# Reshaping a minibinder for a MarR family regulator

The target is a MarR family transcriptional regulator from Actinomycetes.

Target sequence: MIKEYSDEEVAAQPIGAWSGEAYRLVVGALREALAVESLTQPHWWTLNHVAGKPGEWTREALVRRLARYDDLGIDFDAVFDDLVARGWMLERDGLTLTEAGEAGRLRARDRNARVHARTHEGVDRGDFVTTINILRRMVANLGGDGNLPD

Starting binder, 92 residues: MSREILIKLIARAQNEMNRGSNIDPKILNRAILALAIELRKMREDDDDDDEMSFEELLKKIMKKLKDVDKKDQKKLKKLLKRLYKEVEEEAK

Here is the predicted structure of the unmutated complex.
């Protein structure tokens, strides 16, 4: 339950503070949900890319693809090694997920879905769409890419 | 240290990547992966009586990072200790 405020009071609030706090809490909850399965975000990106195109990624190609998410120098080879070591991923004629890996990915997906559901409690769908479009406009105004990801 | 505490520590350490920490991101990423691997090993261990303390965990993480400059090791230790205290207080 949150306090109600006048429109004037809300309109005076700084977007940076609220967007930053929302990011911290939402992303933190998703990272915590991943950690239940001993996964980091790089693990999550890896699992989803491999599941989306099984057998189509060489290790090198996937490192290059995932580097687009990473401006901080993540050692993706070490991440891949961990997934292989836990029996979730195989490297044969390309990267594939094992039955255990796909099952683990789906458990993590379901946990993330519960986080998203909790995040959206009390949030009207139309208001959410409006909020996202407002954020896209602000990003574009400041020289970023306001388009939805491909 | 409970698995729940370690889960939260891993999440909090990842959050630090996005907060402009004064620790080299490559070093912090190595620590995060090492924490996740230790959590996996705890889950694969059948002996519940061998629950690892934070100090034991910290030793294992720092052993994997012995090649890192001592100044950066000290910064990392300080960060992980702070995060652990915050997670522990939140759990009360």
């Amino acid at each position: 339950m949150i306090k109600e405020y006048s429109d004037e009071e809300v309109a005076a609030q700084p977007i940076g503070a609220w967007s930053g706090e929302a990011y911290r809490l939402v992303v933190g909850a998703l990272r915590e949900a991943l950690a239940v399965e001993s996964l980091t975000q790089p693990h999550w990106w890896t699992l989803n890319h491999v599941a989306g195109k099984p057998g189509e990624w060489t290790r090198e190609a996937l490192v290059r693809r995932l580097a687009r998410y990473d401006d901080l120098g993540i050692d993706f080879d070490a991440v891949f090694d961990d997934l292989v070591a836990r029996g979730w991923m195989l490297e044969r004629d390309g990267l594939t997920l094992t039955e255990a890996g796909e099952a683990g990915r789906l458990r993590a997906r379901d946990r993330n879905a519960r986080v998203h559901a909790r995040t959206h409690e009390g949030v009207d769908r139309g208001d959410f769409v409006t909020t996202i479009n407002i954020l896209r406009r602000m990003v574009a105004n400041l020289g970023g890419d306001g388009n939805l990801p491909d | 240290m409970s698995r729940e505490i370690l889960i939260k520590l891993i999440a909090r350490a990842q959050n630090e990547m996005n907060r402009g920490s004064n620790i080299d991101p490559k070093i912090l990423n190595r620590a995060i992966l090492a924490l996740a691997i230790e959590l996996r090993k705890m889950r694969e261990d059948d002996d519940d009586d061998d629950e690892m303390s934070f100090e034991e965990l910290l030793k294992k993480i720092m052993k994997k990072l012995k090649d890192v400059d001592k100044k950066d090791q000290k910064k990392l230790k300080k960060l992980l200790k702070r995060l652990y205290k915050e997670v522990e207080e939140e759990a009360k």

All structures and binding effects here are computed, and only experiments could confirm them.

## The binder's first two helices

Does predicted binding rise when the binder changes Q to E at position 14, R to T at 19, L to E at 33 and I to L at 37? No, it falls sharply against the starting design, which remains our reference, the best so far. The mutant has no reliable modelled pose. Originally, Q14 touches the target's R31, T40 and Q41, R19 sits near its like-charged R24, and L33 and I37 rest on its A78 and D82. No single change can be blamed.

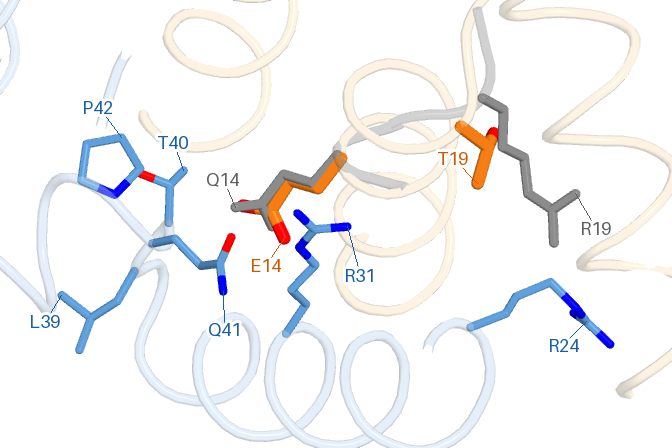
Q to E at 14 and R to T at 19, overlaid on the starting pose near the target's R24, R31, T40 and Q41, with old side chains gray, new ones orange and target residues blue. Only one of the repeated predictions is pictured each time, with dashes for its possible hydrogen bonds; the discussion ignores those that don't recur across predictions.

Would changing L to N at position 39, in helix 2, loosen the modelled grip? No, it tightens, and this mutant becomes the reference. Leucine only leans on the target's S38, whereas asparagine hydrogen-bonds to S38 and the backbone of A35. A small amide probably suits these polar partners better. The binder's R3 also gains a hydrogen bond to the target's V36 backbone.

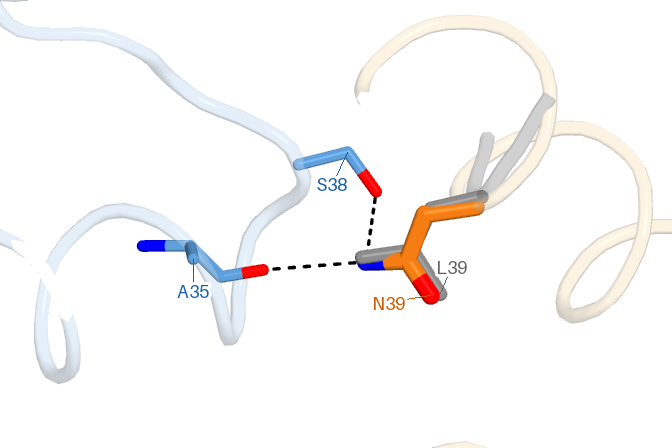
L to N at 39, beside the target's A35 and S38.

## Around the target's R31

Does N to E at position 18, in helix 1, make a weaker or stronger predicted partner? Apparently neither, so the reference stands. Asparagine's hydrogen bond to the target's R31 becomes a salt bridge, and the glutamate also packs against and hydrogen-bonds to Y23. The cost of drawing a charge out of water may offset those gains.

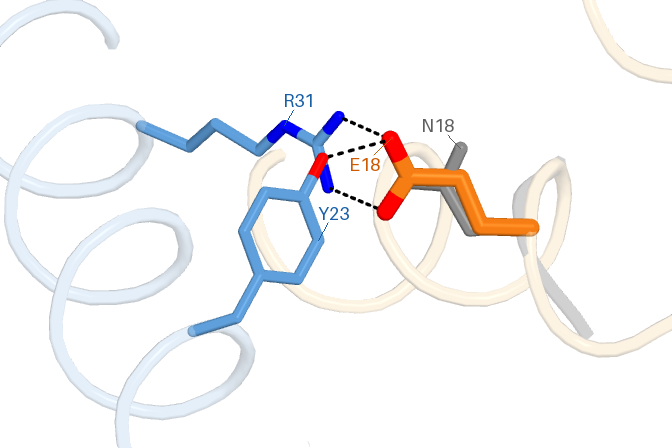
N to E at 18, with the target's Y23 and R31.

Does computed binding rise after Q to E at position 14 alone? No, it stays about flat, and the change is set aside. Like glutamine, the similarly shaped glutamate lies against the target's R31 and T40 and hydrogen-bonds to the Q41 backbone. It adds a backbone hydrogen bond with R31, but no salt bridge.

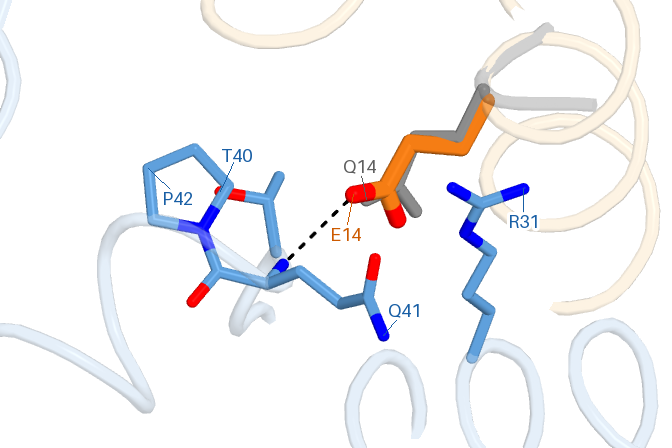
Q to E at 14, among the target's R31, T40, Q41 and P42.

Would the binder be expected to lose grip with Q to E at position 14, N to D at 15, N to E at 18 and N to Q at 29? No, its predicted grip tightens, and all four changes enter the reference. E14, D15 and E18 each form a salt bridge with the target's R31, where the old amides offered packing or hydrogen bonds. In helix 2, the longer Q29 keeps contact with the target's I74 and trades a hydrogen bond to the L72 backbone for one to the D75 backbone. The binder's M17 now reaches I74 too. Neither glutamate helped alone, so the gain may come from the combination or from the other changes.

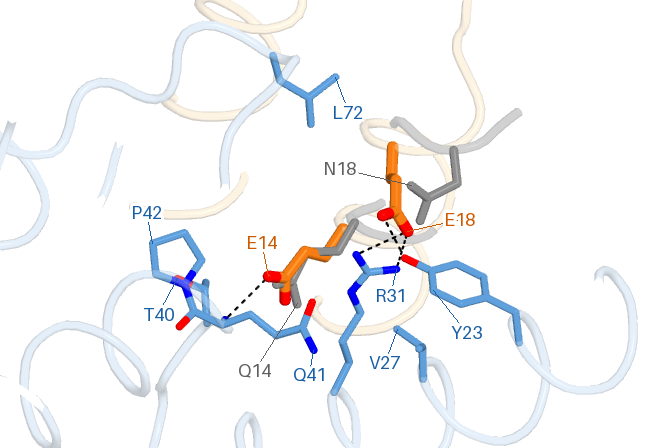
Q to E at 14 and N to E at 18, near the target's Y23, R31, T40 and Q41.

Is the predicted partner weaker or stronger with R to Q at position 3, I to A at 10, E to P at 14 and R to N at 43? Much weaker, it appears, and no dependable pose emerges. In the reference, R3 bonds to the target's V36 backbone, I10 covers its A35, and E14 and R43 pair with its R31 and E37. Proline may also disrupt helix 1, though its effect is not isolated.

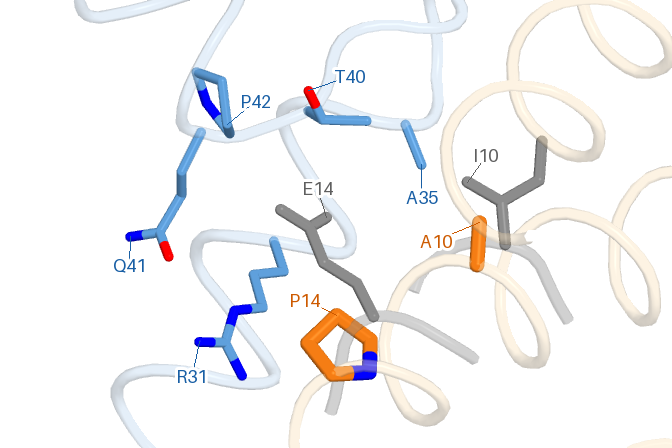
E to P at 14 and I to A at 10, near the target's R31, A35 and T40.

Does modelled binding rise after K to L at position 8, E to D at 14, E to A at 18 and L to Y at 33? No, it drops steeply, leaving the pose uncertain. Leucine cannot reproduce K8's salt bridge to the target's E32, nor alanine E18's bonds to Y23 and R31. Aspartate keeps the charge at 14 but shortens its reach, and tyrosine adds bulk near the target's A78. Any of these could contribute.

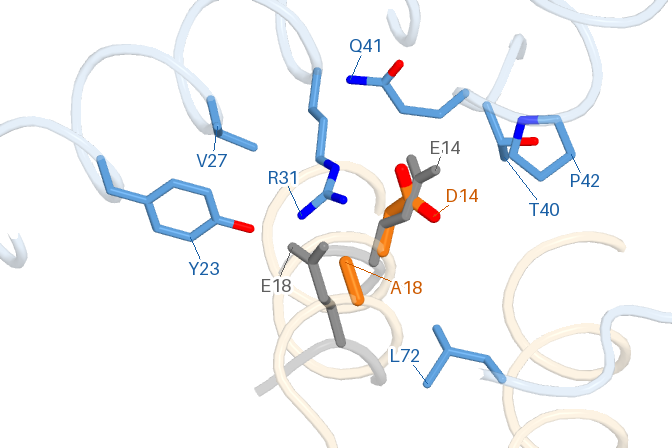
E to D at 14 and E to A at 18, with the target's Y23, R31 and Q41.

## Along helix 1 and its neighbors

Would R to A at position 3, I to E at 7, M to F at 17 and R to E at 40 loosen the computed grip? Yes, greatly, and the binder cannot be placed with confidence. Besides removing the R3 side chain, this mutant puts a charge where I7 meets the target's nonpolar A35 and V36, and a ring where M17 meets its L72 and I74. It also reverses the charge that pairs with the target's D82.

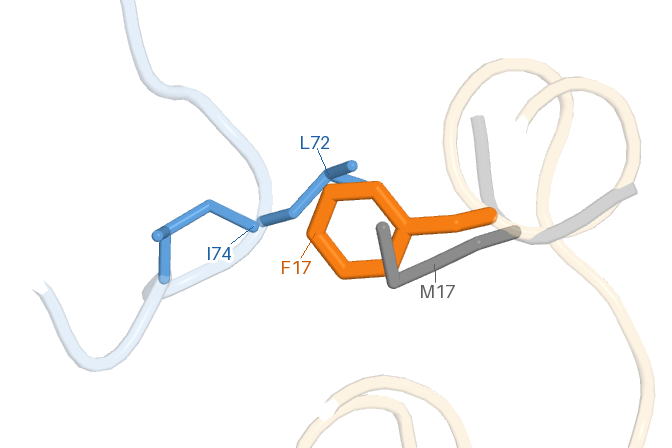
M to F at 17, overlaid on the reference pose beside the target's L72 and I74.

Is the mutant with D to I at position 15 a weaker or stronger partner in the model? Apparently neither, and the reference keeps D15. Isoleucine gives up the salt bridge to the target's R31 and settles against V27, while the binder's E18 loses its packing on Y23 and R31. The new nonpolar contact may compensate, and this particular salt bridge seems dispensable.

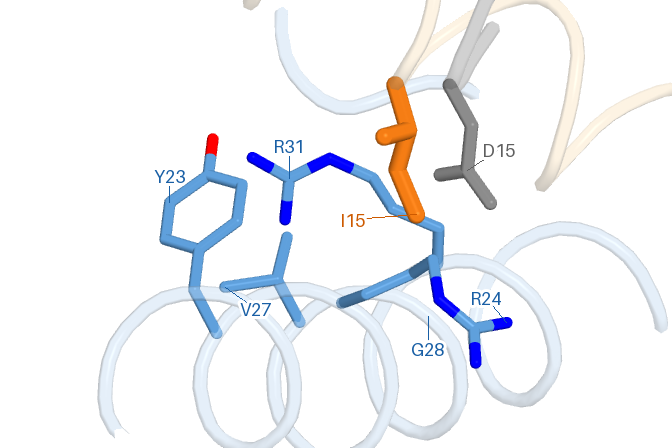
D to I at 15, near the target's Y23, V27 and R31.

Does predicted binding rise after I to F at position 7? No, it falls a long way. Both side chains rest on the target's A35 and V36, so the contacts do not explain the loss. Perhaps the broad ring fits this patch less well than branched isoleucine.

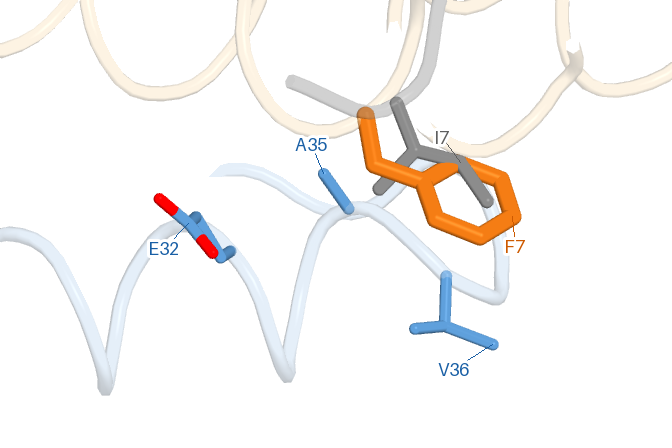
I to F at 7, facing the target's E32, A35 and V36.

Would the modelled hold slip with A to L at position 11, E to T at 14, K to L at 26 and L to F at 33? Yes, severely, with no trustworthy pose. Small A11 sits against the target's R31 and E32, where leucine may be crowded, and threonine cannot replace E14's salt bridge. K26 only grazes the target's G73, while L33 rests on its A78. The separate effects remain unknown.

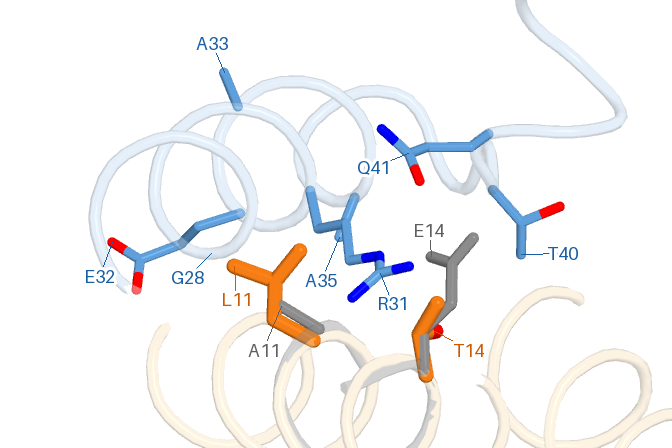
E to T at 14 and A to L at 11, overlaid on the reference pose near the target's R31, E32 and T40.

Do E to W at position 14, E to Q at 18, L to I at 33 and R to E at 40 make a weaker or stronger predicted partner? Far weaker, it appears. W14 spreads over the target's R31, T40, P42 and I74, but Q18 only brushes Y23 and R31, and neither keeps a salt bridge. I33 leaves the target's A78, and E40 bonds to its S38 without pairing with D82. The extra packing seemingly cannot cover the lost charge pairs.

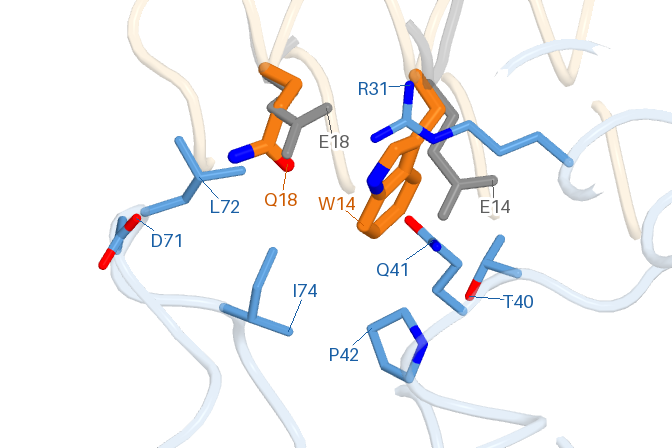
E to W at 14 and E to Q at 18, near the target's R31, T40, P42 and I74.

## The target's loop from L72 to D75

Does computed binding rise after Q to E at position 29? No, it falls heavily. Glutamate still touches the target's I74 but loses D75, including the backbone hydrogen bond. It lacks glutamine's hydrogen-bond donor, and D75 may repel its charge. Farther away, the binder's E14 loses its salt bridge to the target's R31.

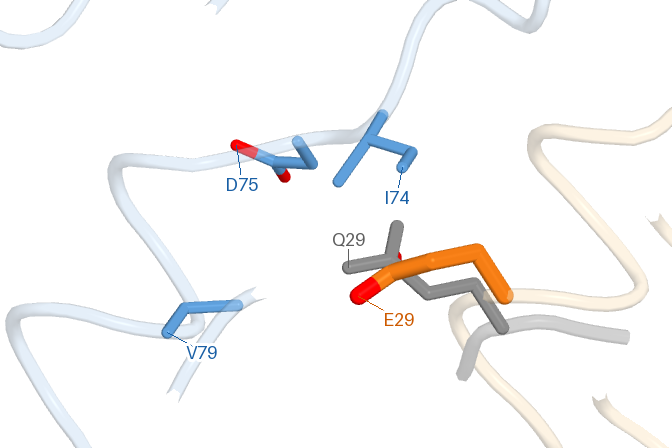
Q to E at 29, beside the target's I74, D75 and V79.

Would M to F at position 17, on its own, loosen the predicted grip? Yes, by a wide margin. The ring meets the target's L72 and I74 just as methionine does, but the binder's E14 loses its R31 salt bridge and K8 its packing on the target's E32. The stiffer side chain may nudge helix 1 out of place.

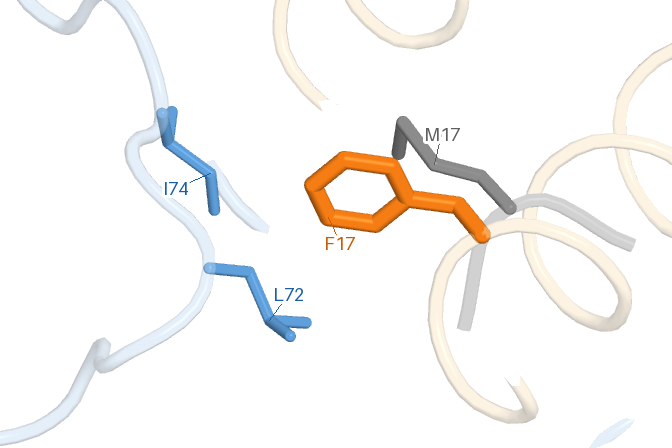
M to F at 17, against the target's L72 and I74.

Is the modelled partner weaker or stronger with D to W at position 15, M to L at 17, Q to Y at 29 and L to F at 33? Weaker, it appears. W15 exchanges the salt bridge to the target's R31 for packing on Y23 and R24, and L17 keeps L72 but loses I74. Y29 leaves D75, hydrogen-bonds to T40 and touches P42, I74 and V79, while F33 extends beyond A78 to H43 and D82. The binder's E14 again loses its salt bridge, which the broader packing may not repay.

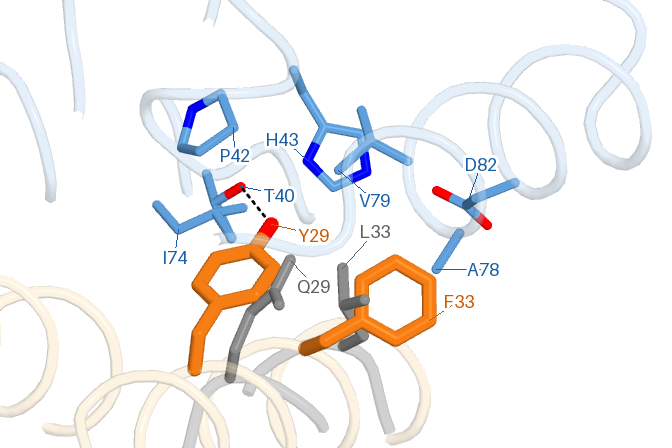
Q to Y at 29 and L to F at 33, near the target's T40, H43, I74, A78 and D82.

Does predicted binding rise after A to E at position 11, E to W at 14, Q to L at 29 and L to V at 33? No, it plunges, and the pose is unresolved. E11 brings a negative charge toward the target's E32, and valine offers less reach toward its A78. The W14 and L29 side chains cannot reproduce the R31 salt bridge or the D75 backbone bond. These are all plausible causes, but none is isolated.

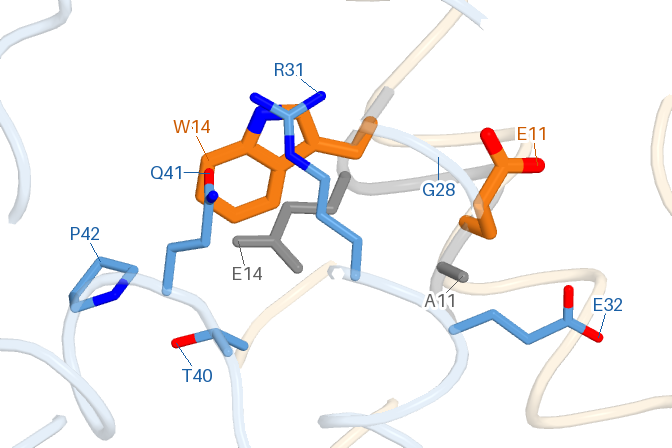
E to W at 14 and A to E at 11, near the target's R31, E32 and T40.

## The whole interface

The best design carries L to N at position 39, Q to E at 14, N to D at 15, N to E at 18 and N to Q at 29. It has a confidently modelled interface and is predicted to bind far better than the start.

Final binder: MSREILIKLIARAEDEMERGSNIDPKILQRAILALAIENRKMREDDDDDDEMSFEELLKKIMKKLKDVDKKDQKKLKKLLKRLYKEVEEEAK

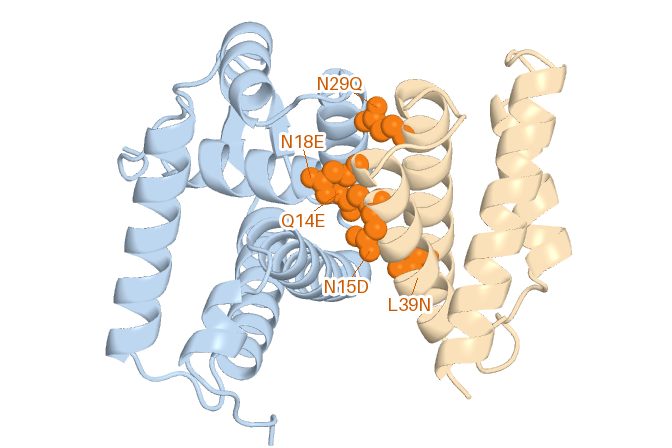
The final complex, with the target pale blue, the binder pale orange and the changed side chains as orange spheres.

The predictions favor glutamates at binder positions 14 and 18, around the target's R31, although their benefit appears only alongside other changes. Position 15 accepts either aspartate or isoleucine. They also favor neutral amides that can hydrogen-bond to the target's backbone: N39 beside A35 and S38, and Q29 beside D75.

For nonpolar contacts, the models prefer binder I7 on the target's A35 and V36, and flexible M17 on its L72 and I74. The binder's A11, L33 and salt-bridging K8, R40 and R43 are sensible to keep, though none was changed alone. The clearest things to avoid, by these predictions, are phenylalanine at 7 or 17 and glutamate at 29.